# Mutating a minibinder against a PALP domain protein

Target, a tryptophan synthase beta chain-like PALP domain-containing protein: MTHNTEGFDITSSDALDPTTRFYDWMSYEILNSSPDYCFIPFGTGNLYENILNINKREVSSDHHDPRFQGNVEKLRWCNFIGATTNNPDTEADKLYSPYLPFVHYSEQWIKLYRYAGYCGRESDVALIKESYLDEAMKIASSQGVICEPSGIAGLAVMLQMKGTLPRNKKMLIVNTGKTKMPK

Starting binder, 64 residues: MLIEATIDDDGNTVFIFKQDGLYITTRHDPADDLIEMTVTDEDGNVLSSAEGDDIEELIKEVFR

The site centers on a target strand, Met171 to Asn175, flanked by helices and loops. The binder's first strand pairs with it through backbone hydrogen bonds, while its second strand presents Phe15 to target Ile139 and Leu155. All structures and binding changes here come from a model that scores predicted interfaces, and none is measured. Each round mutates the incumbent, the best binder so far, and is compared with it.

## The paired strand and its neighbors

Round 1 changes Ala5 to Ile and Phe15 to Tyr, and the variant scores below the starting design. Ile5 keeps its contact with target Met158 and adds Ile173, whereas Tyr15 retains target Ile139 but loses Leu155. A hydroxyl may be poorly suited to this nonpolar patch, although either mutation could be responsible.

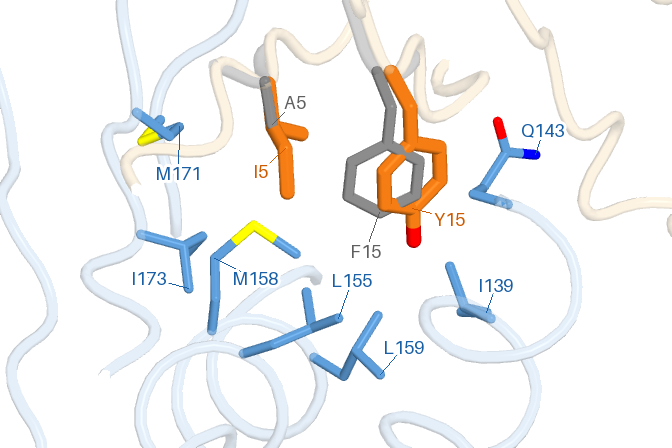
Ala5 to Ile and Phe15 to Tyr near target Ile139, Leu155, Met158 and Ile173, with old side chains gray, new ones orange and target residues blue. Throughout, dashed lines are the polar contacts of just the one model drawn; the description keeps to bonds found in a majority of the models.

Round 2, Leu2 to Met with Ile7 to Leu, scores about level with the incumbent. Met2 holds target Ile30 and Leu172 but gives up Glu29 and Val174, while Leu7 adds target Met158 to the contacts isoleucine made. Both swaps preserve hydrophobic character, and neither is retained.

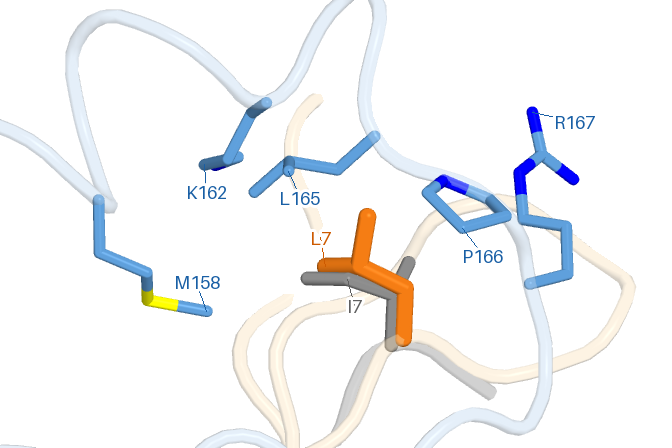
Ile7 to Leu beside target Met158, Lys162, Leu165 and Arg167.

In round 3, Leu2 to Tyr and Thr13 to Ile are together predicted to stabilize the complex. Tyr2 lies against target Glu29, Ile30 and Leu172, without leucine's contact to Val174. Thr13 only grazed target Met158 and Lys162, but Ile13 rests against both. Its larger nonpolar surface plausibly suits the methionine and the lysine's hydrocarbon stem, though the two mutations cannot be separated. This variant becomes the incumbent.

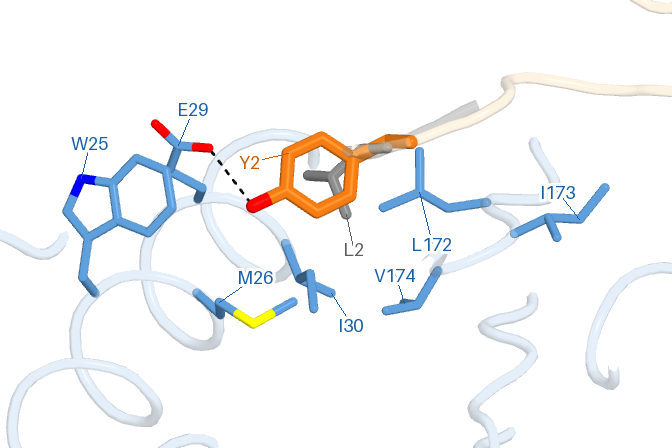
Leu2 to Tyr among target Glu29, Ile30, Leu172 and Val174.

Round 4 combines Tyr2 to Phe, Asp10 to Gly and Phe15 to Ser, and is predicted to bind far worse. The model cannot place this binder reliably, so only the old contacts offer clues. Phe15 lay against target Ile139, Leu155 and Ile173, which a small polar serine could hardly cover. That seems a likelier cause than removing the hydroxyl of Tyr2 or the peripheral side chain of Asp10.

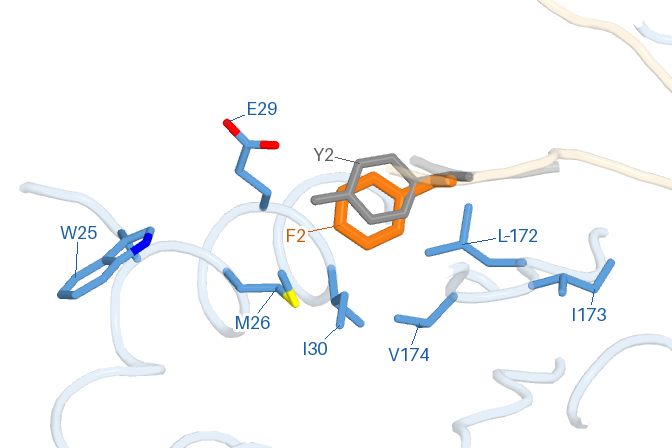
Tyr2 to Phe near target Glu29, Ile30 and Leu172.

Round 5 takes Tyr2 to Asp, Ala5 to Val and Asp9 to Ala, with essentially no computed change. Asp2 leaves target Glu29 and Ile30, but keeps Leu172 and hydrogen-bonds to the Asn175 backbone. Val5 reaches target Met158, and Ala9 loses the hydrogen bonds to target Arg167 and Asn168. Gains may offset losses, but position 2 apparently does not require a ring. The incumbent stands.

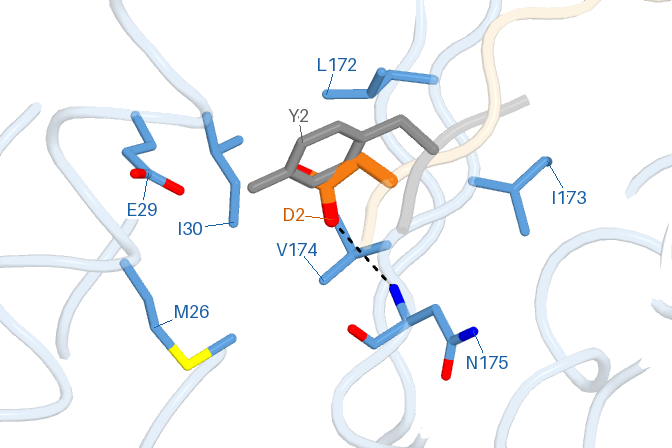
Tyr2 to Asp near target Glu29, Ile30, Leu172 and Asn175.

Ile3 to Asp and Phe15 to Ala, in round 6, are computed to be strongly unfavorable, and no dependable binding mode emerges. Ile3 covered target Val145 and Ile173, next to the patch under Phe15. Putting a charge on this nonpolar surface while removing the neighboring ring probably undermines the center of the interface.

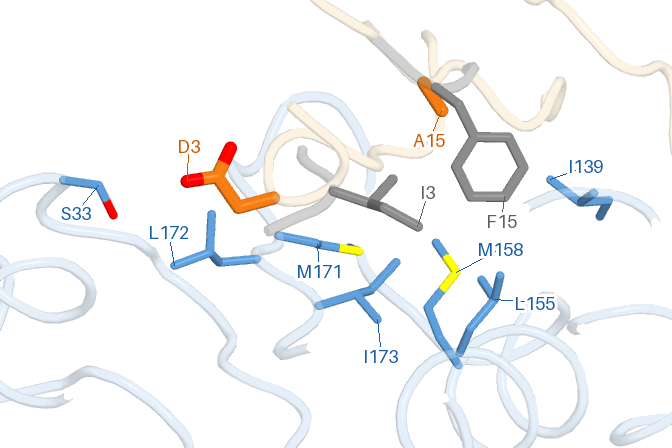
Phe15 to Ala and Ile3 to Asp, laid onto the earlier design's pose, near target Ile139, Leu155 and Ile173.

Round 7 introduces Ile3 to Met, Glu4 to Asp and Ile55 to Lys, and the variant performs comparably in silico. Met3 preserves the contacts with target Val145 and Ile173 and extends to Asn175, while the shorter Asp4 largely withdraws from target Lys170. On the binder's helix, Lys55 trades target Ser142 for Gln143, hydrogen-bonding to its backbone. None is carried forward.

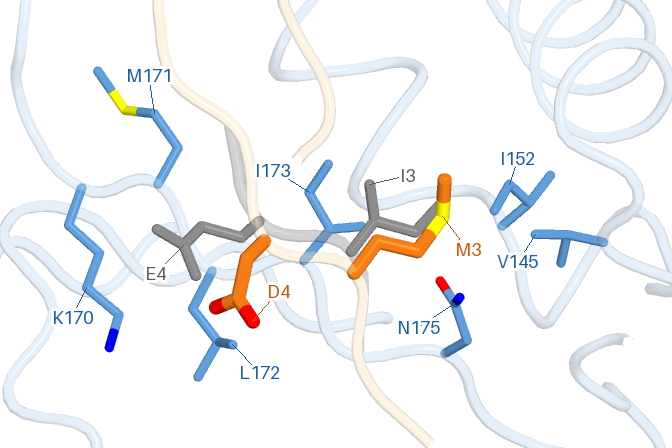
Ile3 to Met and Glu4 to Asp beside target Val145, Lys170, Ile173 and Asn175.

With Thr6 to Arg and Thr26 to Ala, round 8 underperforms in silico. Thr6 hydrogen-bonded to the backbone of target Lys169, which Arg6 merely brushes. Position 26 is marginal to target Gln143 both before and after. The lost bond is the more evident explanation, and a positive charge may also be unwelcome on this lysine-rich stretch of the target.

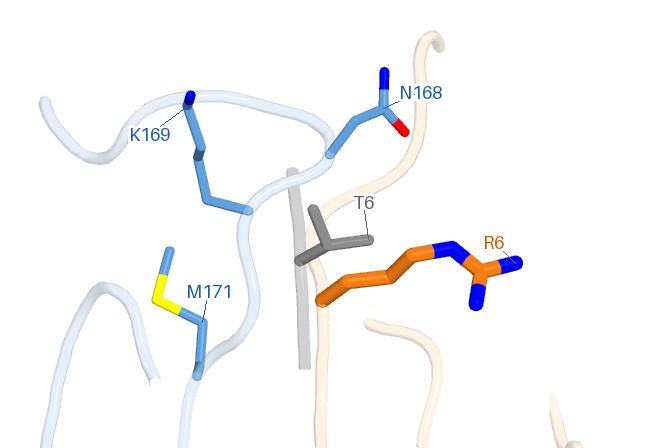
Thr6 to Arg next to target Asn168, Lys169 and Met171.

## The second strand and the adjoining loop

Round 9, Phe17 to Gln with Ile59 to Phe, leaves predicted binding about where it was. Gln17 gives up the ring's packing against target Gln143 and Val145, and Phe59 finds no lasting partner where isoleucine had little contact. The ring at position 17 thus appears dispensable in this background. The incumbent is kept.

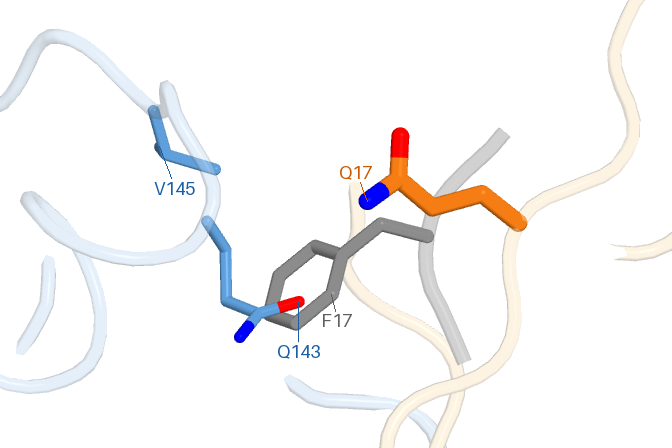
Phe17 to Gln near target Gln143 and Val145.

Round 10 changes both Phe15 and Phe17 to Leu and is predicted to destabilize the complex. Leu15 abandons target Ile139, Leu155 and Ile173 for Gln143, where it also makes a backbone hydrogen bond. Leu17 moves from target Gln143 and Val145 to Met181. The altered partners suggest that the strand shifts, and that hydrophobicity alone does not replace the shape of the rings.

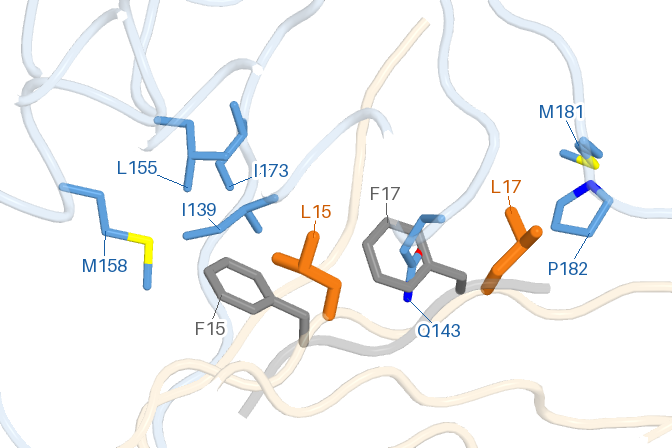
Phe15 to Leu and Phe17 to Leu with target Ile139, Gln143, Leu155, Ile173 and Met181.

In round 11, Glu4 to Met, Asp9 to Ser and Asp10 to Thr score below the incumbent. Met4 still touches target Lys170, Ser9 keeps the backbone bond to target Arg167 but loses the bond to Asn168, and Thr10 stays peripheral. Losing that bond came with no net cost in round 5, so the broader removal of negative charge near the target's basic loop may matter more.

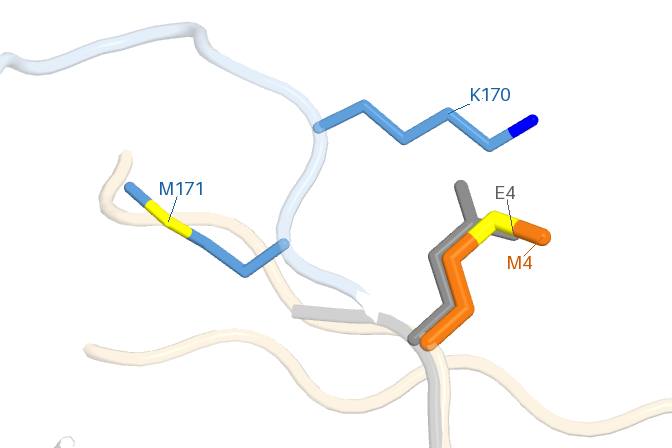
Glu4 to Met beside target Lys170 and Met171.

## The binder's sheet against the target's helices

Round 12 brings Ile3 to Tyr, His28 to Phe and Thr40 to Arg, and outperforms the incumbent in silico. Tyr3 keeps target Val145 and the backbone pairing, exchanging side-chain contact with target Ile173 for Asn175. His28 scarcely reached target Ile139, whereas Phe28 spreads across Lys138, Ile139 and Ser142. Binder Asp33 also gains a salt bridge to target Lys138, while position 40 stays off the interface. Wider coverage of the helix may contribute, but no mutation is isolated. All three enter the incumbent.

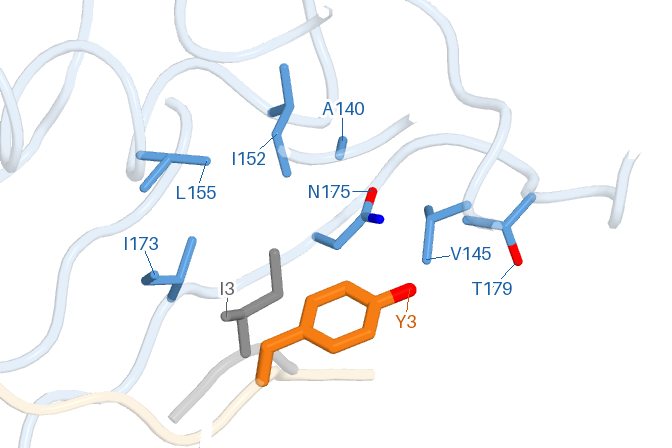
Ile3 to Tyr among target Val145, Ile152, Ile173 and Asn175.

Glu4 to Ser, Phe28 to Leu and Glu56 to Asp make up round 13, which scores far below the incumbent and yields no trustworthy pose. Glu4 lay against target Lys170 and Leu172, Phe28 covered the helix around target Ile139, and Glu56 only skimmed the target's C-terminus. Shrinking two contacting side chains at once may remove too much support.

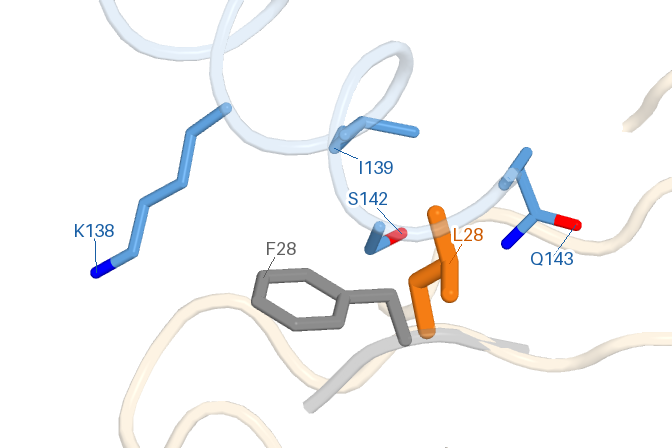
Phe28 to Leu, laid onto the earlier design's pose, near target Lys138, Ile139, Ser142 and Gln143.

Round 14 tests Phe15 to Asn, Phe28 to His and Ala31 to Glu, and is predicted to destabilize the complex severely. Its placement is too uncertain to read new contacts. Ala31 had no steady partner, and earlier incumbents accommodated His28. Suspicion therefore falls on Asn15, a polar replacement for a ring that touched target Ile139, Gln143, Leu155 and Ile173.

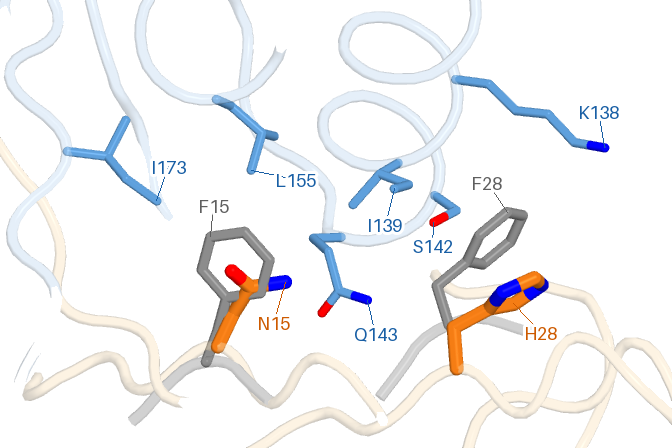
Phe15 to Asn and Phe28 to His near target Ile139, Ser142, Leu155 and Ile173.

In round 15, Phe28 to Gln with Glu56 to Gln is predicted to bind better. Gln28 relinquishes target Lys138 and Ile139, instead hydrogen-bonding to Ser142 and leaning on Gln143, while Gln56 has no persistent contact. Binder Asp33 loses its salt bridge, but binder Gly11 and Ile13 gain backbone hydrogen bonds to target Lys162 and Gln143, respectively. An amide plausibly suits the polar end of this helix, although the benefit may lie in the wider rearrangement. The pair is carried forward.

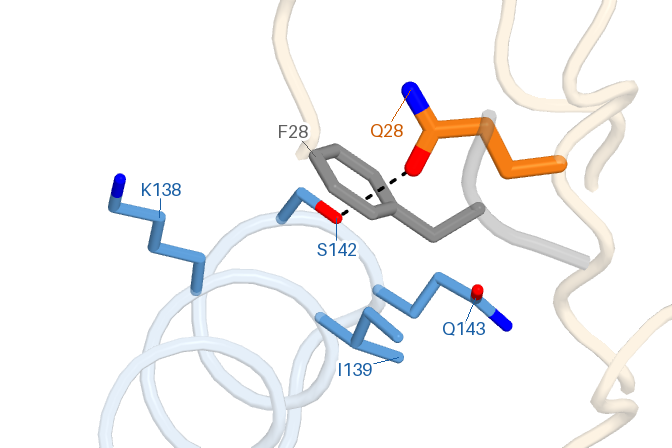
Phe28 to Gln beside target Lys138, Ile139, Ser142 and Gln143.

Round 16 applies Asp8 to Arg, Phe15 to Leu and Gln28 to Phe, and underperforms by a wide margin in silico. Leu15 retains target Leu155 but loses Ile139, Gln143 and Val145. Phe28 touches target Ile139 in place of Ser142 and Gln143, and Arg8, like the aspartate, remains at the fringe of target Arg167 and Asn168. Any of the three could contribute.

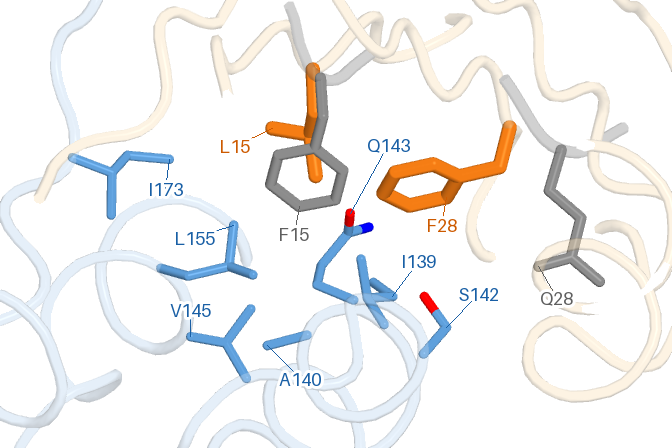
Phe15 to Leu and Gln28 to Phe near target Ile139, Ser142, Gln143, Val145 and Leu155.

## The rim and the central patch

For round 17, Asp8 to Arg and Gln19 to His are computed to be highly unfavorable. Neither position makes substantial contact before or after, so direct contacts do not explain the result. Elsewhere, binder Ala5, Ile7 and Phe15 lose target Met158, Lys162 and Ile139, respectively. Reversing a charge near the target's basic loop could disturb the pose, which would also fit round 16.

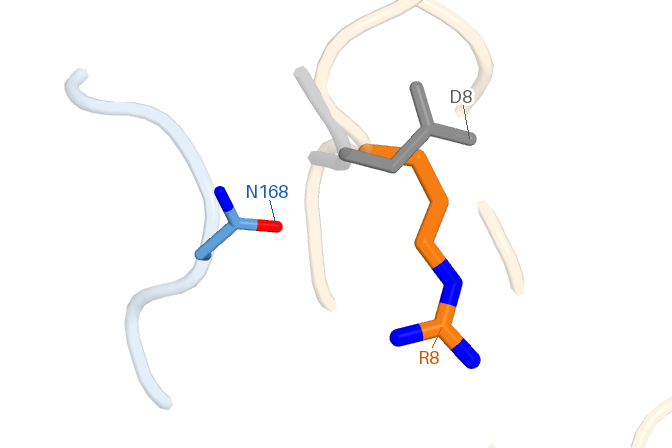
Asp8 to Arg near target Asn168.

Round 18, Phe15 to Leu with Thr38 to Ile, is predicted to bind much worse. Of the ring's target partners, Ile139, Gln143, Val145 and Leu155, leucine keeps only Gln143, and binder Ile13 and Phe17 also lose contacts. Position 38 stays clear of the target, making this the most direct indication that Phe15 matters, although an effect of Ile38 on the binder's fold remains possible.

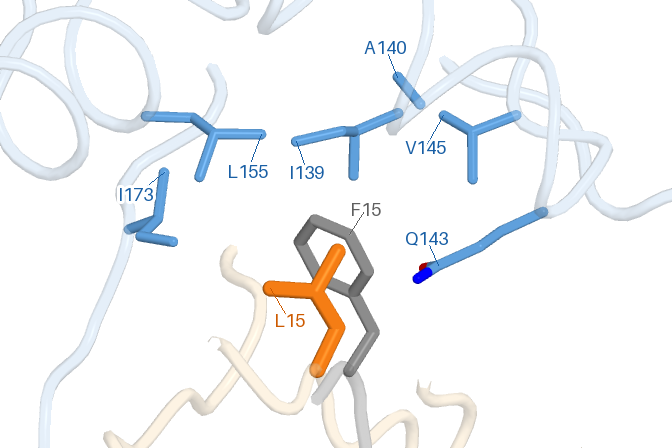
Phe15 to Leu among target Ile139, Gln143, Val145 and Leu155.

## What the target favors

The best design is the round 15 variant: MYYEATIDDDGNIVFIFKQDGLYITTRQDPADDLIEMTVRDEDGNVLSSAEGDDIQELIKEVFR

It carries Leu2 to Tyr, Ile3 to Tyr, Thr13 to Ile, His28 to Gln, Thr40 to Arg and Glu56 to Gln. It scores far above the starting design, and its interface is predicted with confidence.

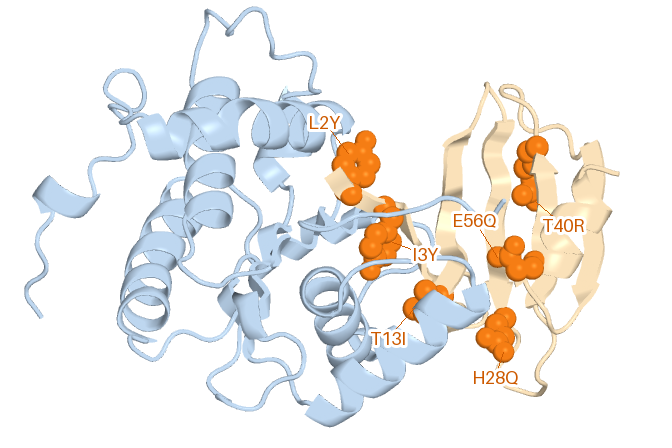
The final complex, with the target pale blue, the binder pale orange and side chains that differ from the start shown as orange spheres.

The predictions favor a binder whose first strand pairs with the target backbone from Asn168 to Asn175, backed by phenylalanine at position 15 over target Ile139, Val145 and Leu155. Every variant replacing that ring scores lower, though always alongside other mutations. Position 3 suits a large, mostly nonpolar side chain against target Val145 and Ile173, and isoleucine or leucine at 7 and isoleucine at 13 cover the region around target Met158 and Lys162.

At the edges, the model favors hydrogen-bonding groups, with Thr6 toward the backbone of target Lys169 and Gln28 toward target Ser142 and Gln143. Acidic residues appear best retained near target Arg167 to Lys170, while binder positions 2 and 17 seem more permissive. The predictions argue against a smaller or more polar side chain at 15 and, more tentatively, against aspartate at 3, arginine at 6 or 8, and removing several negative charges that face the target's basic loop.